Client: The target is a PorT family protein from Brachyspira. The site mixes aromatic and aliphatic side chains with polar groups, so how does a nanobody cover the greasy parts without leaving buried polar atoms unpaired?

The target sequence is: MKQIRKIILSASMLLMFSITAFAESGFEAILNVPFGASIGIPPKSMKDYFGTSEAGAGFDSGVSAQLGYMIQAGDITAVSILAEVGYAYDTVSFRAKFKDEAGGGSFLIASPIHSLQVGLLPKFNINGLSIGIGGGVKIPMAMSAYYQIEDNRYIANGKTDPVKFNMNDIKNIFKPQVIGYIKLTFDYSIFLSDFFAINAGVYLGYDFMPKTALYTGMFYENPKEETSGTFDVGVQIGLRFGPQPY

The starting nanobody is: EVQLLESGGGLVQPGGSLRLSCAASGFQFRLYAMSWVRQAPGKGPEWVSGIIVGNMKKYYADSVKGRFTISRDNSKNTLYLQMNSLRAEDTAVYYCARENPFPRGKEDYFAYRGQGTLVTVSS

Predicted structure:
Amino acid sequence: MKQIRKIILSASMLLMFSITAFAESGFEAILNVPFGASIGIPPKSMKDYFGTSEAGAGFDSGVSAQLGYMIQAGDITAVSILAEVGYAYDTVSFRAKFKDEAGGGSFLIASPIHSLQVGLLPKFNINGLSIGIGGGVKIPMAMSAYYQIEDNRYIANGKTDPVKFNMNDIKNIFKPQVIGYIKLTFDYSIFLSDFFAINAGVYLGYDFMPKTALYTGMFYENPKEETSGTFDVGVQIGLRFGPQPY
Amino acid sequence: EVQLLESGGGLVQPGGSLRLSCAASGFQFRLYAMSWVRQAPGKGPEWVSGIIVGNMKKYYADSVKGRFTISRDNSKNTLYLQMNSLRAEDTAVYYCARENPFPRGKEDYFAYRGQGTLVTVSS
């Protein structure tokens, strides 16, 4: 008898979920600006050459629009299905530290990348909190690369002039000419009116870098193309337009 | 602006020696790998030797191993090539080149080179 009430309650909640979703759902838009760090995962050939390899750190940012629909699920819960389109700025960065009998040093490769970002970002909303799991592609439009050396054994300290690449150049060096990404977001919305909020949060992302020999090719007579990646972490701030999830 | 000026070429007998110099300016010389490239009359360019940054590793084409020695002096912004046991087939214009660590294509490897210095090896 009491187990039947639990079944009826569960079925009633499912029905309530369906009715609520139709009554309180609406279009959602967010203008989003991330600020953070890109942390590079060095390719194997960098460790092979230097005997060590480390993550490098660089700047991660952009601007995007997240557009879609929020479906009200309950009194304080909702599901948002968002597409994300925008500009992404990522820095691929790799470091090696080396030491021998004469002393030590470091070698840093850095490559800022300017991309068009296109993806999906479904979110679960609980009151003002949103938890998102997204992914898509970044299409490199322009990039540069330089290295920085600190080696007091040979008076070789400083940063090279950046080499710049347009889209046609990138076609020759990235295989394929796209970067896959996934990300996890945790945001809080403070609604200032019925349909307008300040949105702020944190993100964690991973960029799946395509095969290339660009970053390590200078060390090898016959360089091999290999994959790498960057780990992105930071904060984001945005303007949210759409229905409140609570 | 990148400038590279080669010197030290000339006429020498087989078995003789020459020392080439390359004065660099307009960039931070100490930060770049450098190469010597040569071009014999009527032939395409041939890489001769290179020296990388950091650990100062030196590389040679098989045709010159054991006879040529590349070196650099970062305090003087100067690249050197010591050429010993010269042969008639070493006759060429020798160019100093700044290596491009991030080439956009194959033709971009040695985009920065000087005017060259002529080495003639003959009796």

Consultant: We can compare mutations with the running best, numbering each chain sequentially rather than by an antibody scheme. All structures and changes in binding here are computed, not measured.

Client: Take arginine in place of Tyr59, a CDR2 residue that grazes target Tyr49.

Consultant: Predicted binding is stronger, and the mutation is kept. Arg59 lightly meets target Met218 and Glu221, while binder Leu31 leaves target Thr160. Attraction to the glutamate may help, though no salt bridge appears.

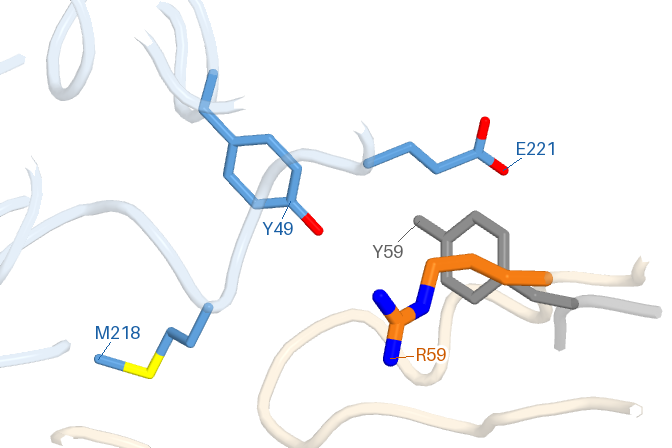
Arginine in place of Tyr59, with the old side chain gray, the new one orange, and target Tyr49, Met218 and Glu221 blue. These views use one predicted model apiece and draw its polar contacts as dashes; the text counts only contacts that most of the models share.

Client: What about leucine in place of Asn100, in CDR3? The asparagine just reaches target Val163.

Consultant: The calculation disfavors it. Leu100 packs against that valine, but binder Phe102 loses target Val163 and Phe165. Despite some gains nearby, the leucine may be disturbing a more useful neighbor.

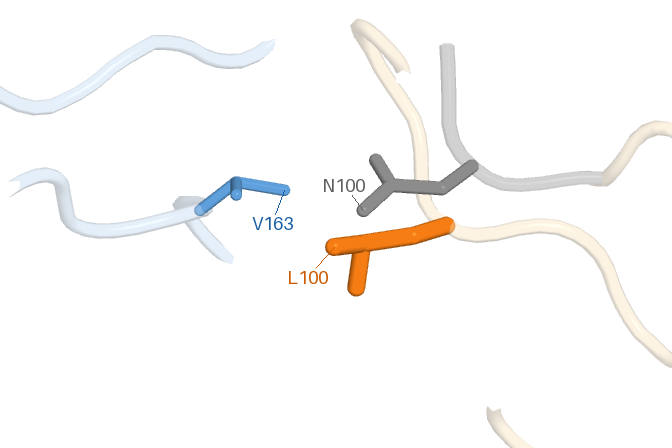
Leucine in place of Asn100, beside target Val163.

Client: And glycine in place of Met56, which currently makes no stable contact from CDR2?

Consultant: The modelled interaction gets weaker. Glycine makes none either, so contacts don't explain this; a floppier loop is one possibility.

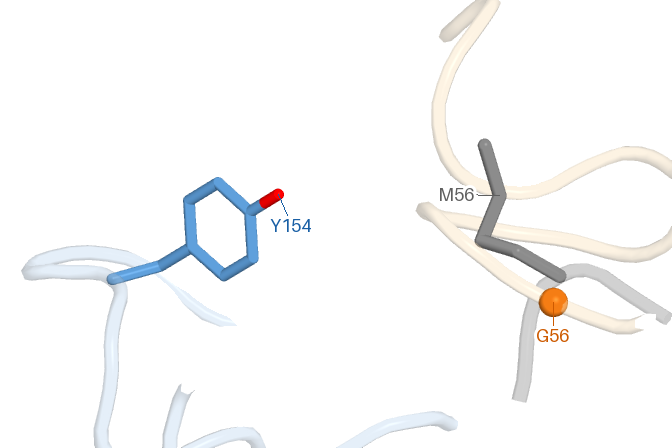
Glycine in place of Met56, with target Tyr154.

Client: This step combines threonine in place of Gln28, phenylalanine in place of Leu31 and aspartate in place of Asn55. In CDR1, Gln28 has no regular partner, while Leu31 has a backbone hydrogen bond to target Tyr147 and lies against Ile149, Gly158 and Lys159. In CDR2, Asn55 hydrogen-bonds to target Tyr49.

Consultant: That variant is expected to be a far weaker binder. It cannot be placed reliably on the target, and no single mutation can take the blame.

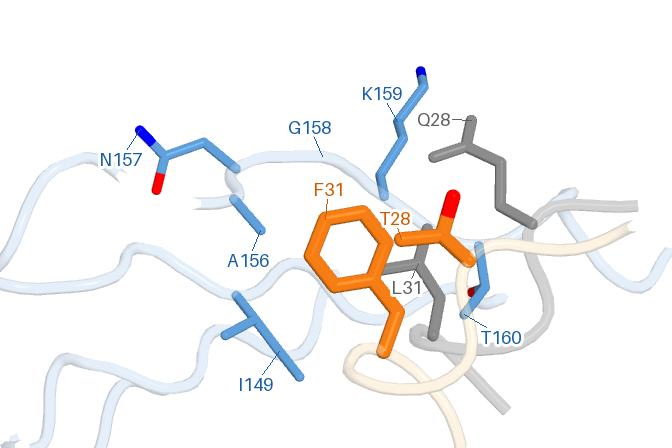
Phenylalanine in place of Leu31 and threonine in place of Gln28, with target Ile149 and Ala156 through Thr160.

Client: Suppose the same mutations at 31 and 55 come with glycine in place of the unengaged Met56?

Consultant: Predicted binding is again much weaker, with no dependable pose. Suspicion falls on the shared pair, which adds bulk and a negative charge at contacting positions.

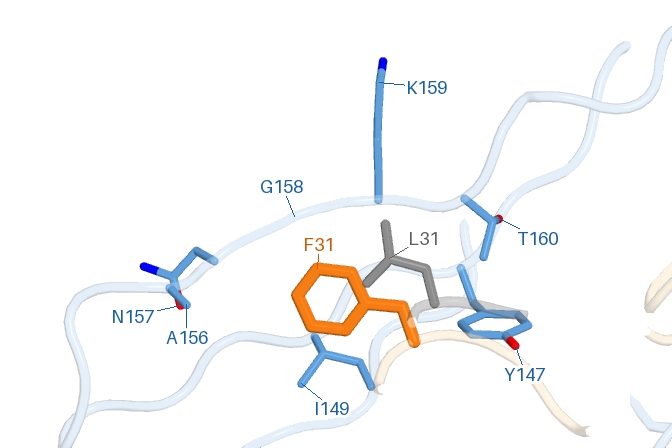
Phenylalanine in place of Leu31, with target Tyr147, Ile149 and Ala156 through Thr160.

Client: Then what of phenylalanine in place of Leu31 alone, against those same target strands?

Consultant: It is inferior by the score, though less severely. Phe31 keeps the bond to target Tyr147 and meets Phe98 and Ile149, but leaves Gly158 and Lys159 as the nanobody shifts. The ring probably fits leucine's niche poorly, even though binder Arg30 gains a salt bridge to target Asp151.

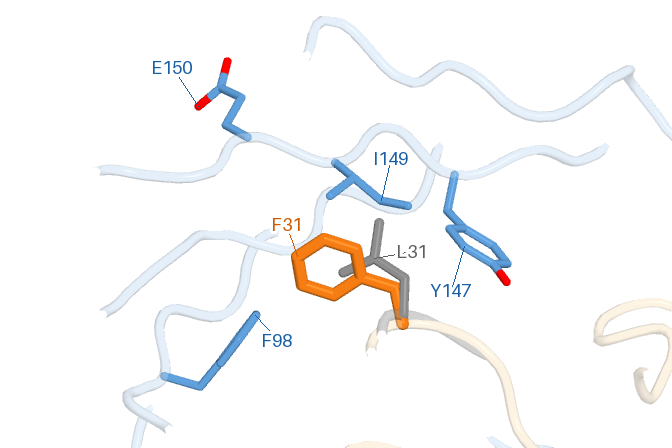
Phenylalanine in place of Leu31, the old binder overlaid on the new pose, with target Phe98, Tyr147 and Ile149.

Client: How about tyrosine in place of Phe102? This CDR3 ring sits among target Ile109, Ala145, Tyr146, Tyr147, Val163, Phe165, Leu214 and Met218.

Consultant: The calculation heavily disfavors it and yields no trustworthy pose. Tyrosine adds only a hydroxyl, but this largely hydrophobic pocket probably offers it neither room nor a partner to replace water.

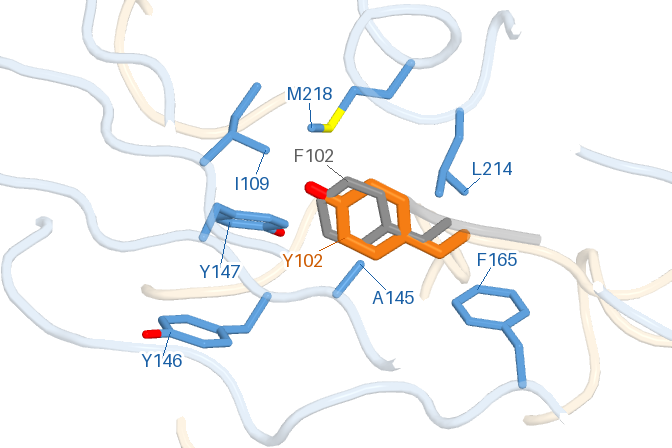
Tyrosine in place of Phe102, among target residues including Ile109, Tyr147, Phe165 and Leu214.

Client: Next door, consider methionine in place of Pro103, which brushes target Phe165, Ile173 and Leu214.

Consultant: A weaker binder is expected. Met103 rests on target Val163 and Phe165, while binder Arg104 trades its packing on target Phe165 and Asp169 for bonds to the Gly217 and Tyr220 backbone. That rearrangement, or losing proline's stiffness, may cost more than methionine returns.

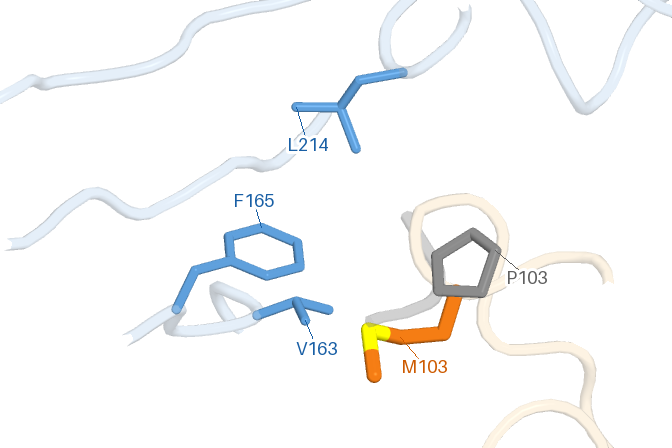
Methionine in place of Pro103, with target Val163, Phe165 and Leu214.

Client: Now take aspartate in place of Tyr32, tyrosine in place of Ala33 and arginine in place of Asn100. Tyr32 lies on target Thr160 and bonds to the Asp161 backbone; the other two skim target Tyr147 and Val163, respectively.

Consultant: The modelled interaction gets far weaker. Asp32 hardly reaches the target, Tyr33 meets target Met218 as binder Pro101 loses it, and Arg100 has no lasting contact. Losing Tyr32's interactions is a plausible cause, but this step doesn't isolate it.

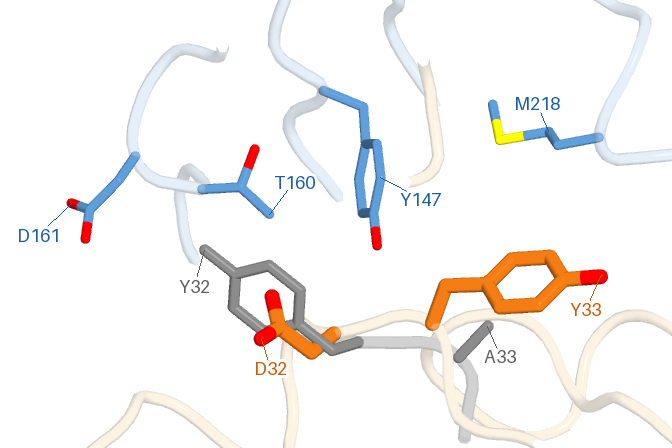
Aspartate in place of Tyr32 and tyrosine in place of Ala33, with target Tyr147, Thr160, Asp161 and Met218.

Client: What happens with phenylalanine in place of Ile52, which leans on target Tyr49 from CDR2?

Consultant: Predicted binding is about the same, so isoleucine stays. The ring reaches target Phe50, Phe107, Met218 and Phe219, yet this extra packing brings no clear benefit, for reasons the contacts don't reveal.

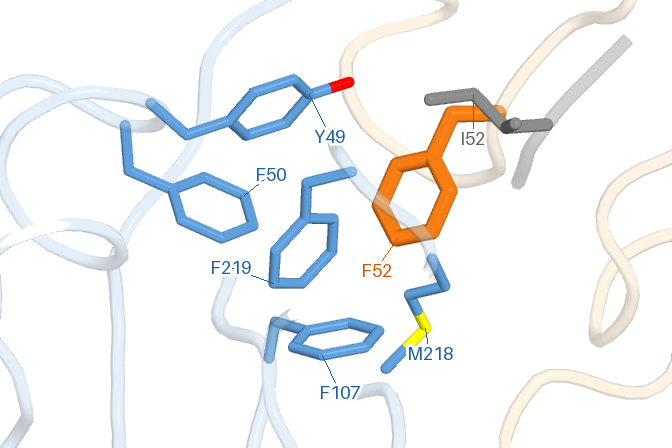
Phenylalanine in place of Ile52, with target Tyr49, Phe50, Phe107, Met218 and Phe219.

Client: And asparagine in place of Tyr32 alone, where the tyrosine engages target Thr160 and Asp161?

Consultant: It is far inferior by the score. Asn32 loses both contacts and only grazes target Tyr147, and gains elsewhere don't compensate. A short polar side chain apparently cannot replace the ring here.

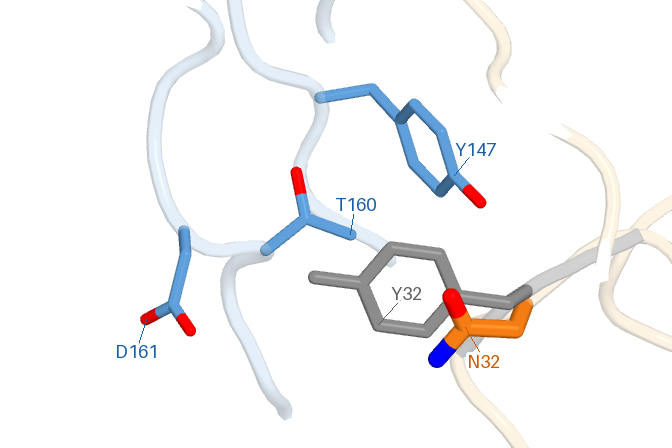
Asparagine in place of Tyr32, with target Tyr147, Thr160 and Asp161.

Client: What about tyrosine in place of Pro103, the proline loosely touching target Phe165, Ile173 and Leu214?

Consultant: The modelled interaction is essentially unchanged, and the running best stands. Tyr103 lies against target Ala213, Gly217 and Pro223 and bonds backbone to backbone with Leu214. Losses may offset this, including binder Tyr32's hydrogen bond and binder Phe102's contact with target Ile109.

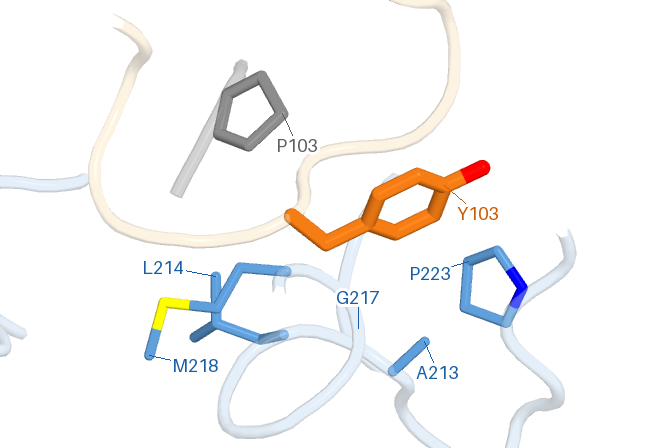
Tyrosine in place of Pro103, the old binder overlaid on the new pose, with target Ala213, Leu214, Gly217 and Pro223.

Client: Suppose that mutation joins asparagine in place of Ala33 and tyrosine in place of Asn100, where the old residues skim target Tyr147 and Val163?

Consultant: The calculation favors this set, which becomes the running best. Tyr103 repeats its contacts, Asn33 bonds to the target's Met218 backbone, and Tyr100 has no fixed partner. Binder Gln28 gains a bond to the target's Lys159 backbone, while binder Tyr32 loosens. The new hydrogen bonds may help, but no mutation earns sole credit.

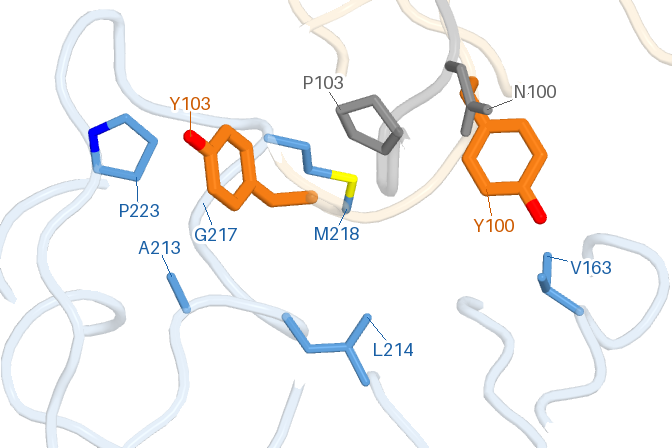
Tyrosines in place of Pro103 and Asn100, the old binder overlaid on the new pose, with target Val163, Ala213, Leu214, Gly217 and Pro223.

Client: From there, what does arginine in place of that partnerless Tyr100 do?

Consultant: The result is expected to be a stronger binder and is carried forward. Arg100 also lacks a stable contact, though binder Val53 gains a backbone bond to target Tyr49. The effect may be indirect, and it suggests arginine was not the main trouble in its earlier combination.

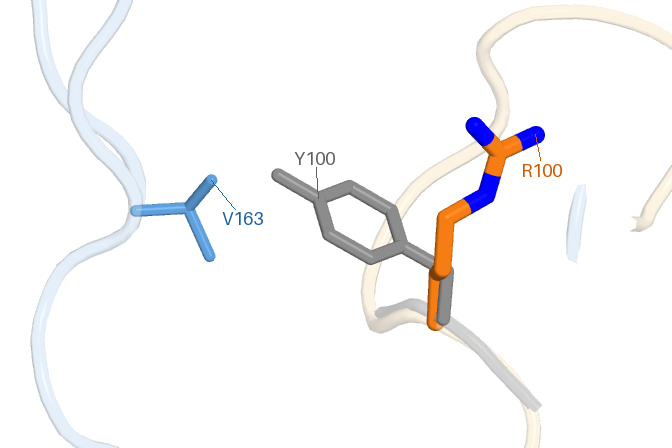
Arginine in place of Tyr100, with target Val163.

Client: Consider lysine in place of Gly54. This CDR2 glycine sits just within reach of target Phe50, Phe107, Asp151, Arg153 and Tyr154.

Consultant: Predicted binding is much weaker. Lys54 forms salt bridges with target Asp100 and Asp151 and touches Phe98 and Ile149. However, binder Val53 and Asn55 lose their bonds to target Tyr49, and binder Met56 leaves target Tyr154. A long side chain probably unseats the loop.

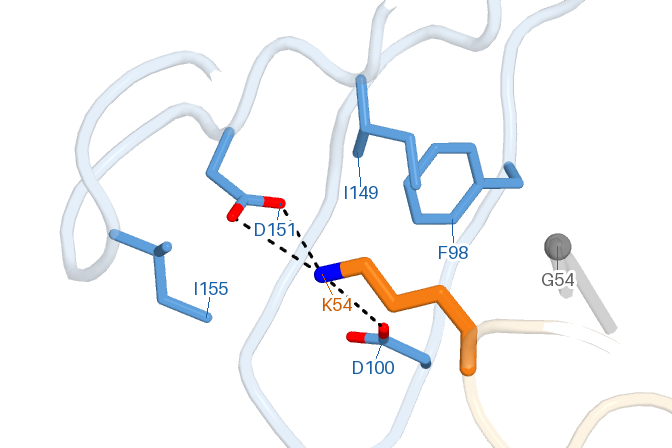
Lysine in place of Gly54, the old binder overlaid on the new pose, with target Phe98, Asp100, Ile149 and Asp151.

Client: Another step has phenylalanine in place of Tyr32, tyrosine in place of Arg59 and glutamine in place of Tyr103. By now Tyr32 brushes target Tyr147 and Thr160, Arg59 bonds to the target's Phe219 backbone and lies along Tyr220 and Glu221, and Tyr103 holds the target loop around Leu214.

Consultant: This is strongly disfavored by the calculation. The pose moves, bringing binder Asp73 near the like-charged target Glu101. Phe32 meets target Thr160 and Tyr59 keeps arginine's partners, but Gln103 merely grazes target Met218. Losing the ring at 103 may matter, although the effects can't be separated.

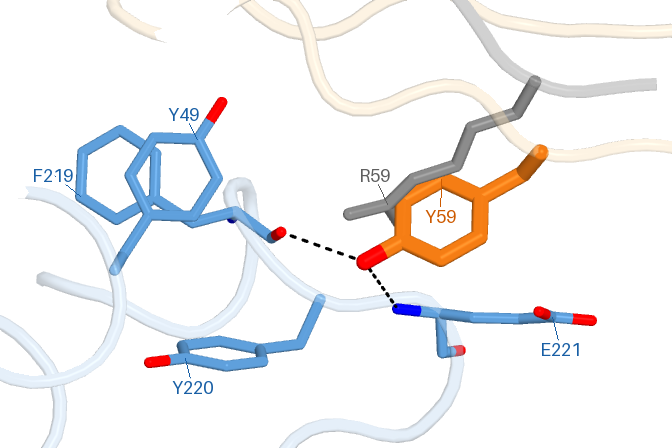
Tyrosine in place of Arg59, with target Tyr49, Phe219, Tyr220 and Glu221.

Client: How does phenylalanine in place of Leu31 fare in this running best? The leucine bonds to target Tyr147 and contacts Ile149 and Gly158 through Thr160.

Consultant: The modelled interaction gets weaker. Phe31 keeps most of those partners, exchanging target Ile149 for Asn157, but binder Val53 and Asn55 lose their bonds to target Tyr49. Accommodating the ring seems to disturb CDR2.

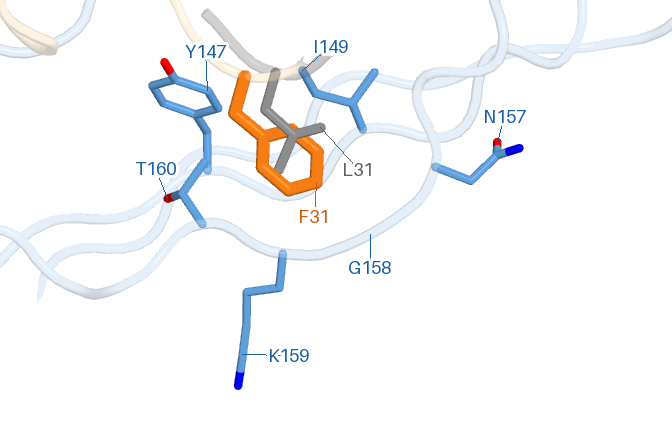
Phenylalanine in place of Leu31, with target Tyr147, Ile149 and Asn157 through Thr160.

Client: Which design comes out on top?

Consultant: The one with asparagine in place of Ala33, arginine in place of both Tyr59 and Asn100, and tyrosine in place of Pro103. Its predicted binding is far stronger than the start's, and its interface is confidently modelled.

Its sequence is: EVQLLESGGGLVQPGGSLRLSCAASGFQFRLYNMSWVRQAPGKGPEWVSGIIVGNMKKRYADSVKGRFTISRDNSKNTLYLQMNSLRAEDTAVYYCARERPFYRGKEDYFAYRGQGTLVTVSS

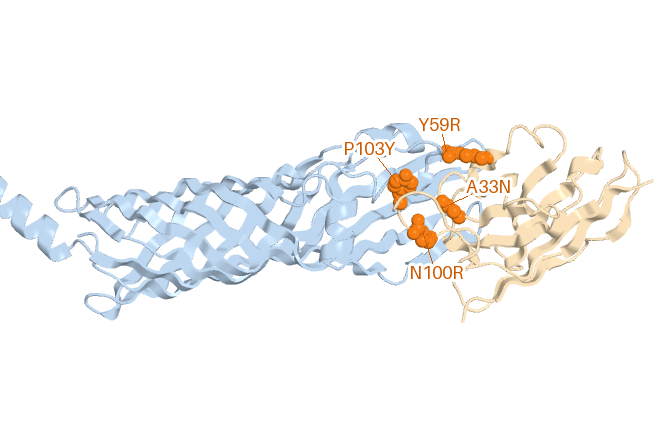
The whole final complex, target pale blue and binder pale orange, with side chains that differ from the start as orange spheres.

Client: So what does this target want from a binder?

Consultant: The predictions favor closely fitted hydrophobic side chains: phenylalanine at binder position 102, in the pocket by target Tyr147, Val163 and Leu214, and leucine at 31 against the strands. Around them, they favor hydrogen bonds to the target's backbone, as made by binder Arg59 and by Asn33 and Tyr103, the latter two favored only within a combination. They also prefer tyrosine to a short polar residue at 32, glycine at 54, methionine over glycine at 56 and, without an evident contact, arginine at 100.

They argue against a hydroxyl on the ring at 102, phenylalanine at 31, lysine at 54, leucine at 100 and methionine at 103. Extra packing or salt bridges tend not to improve predicted binding here when neighboring residues lose their hold in exchange.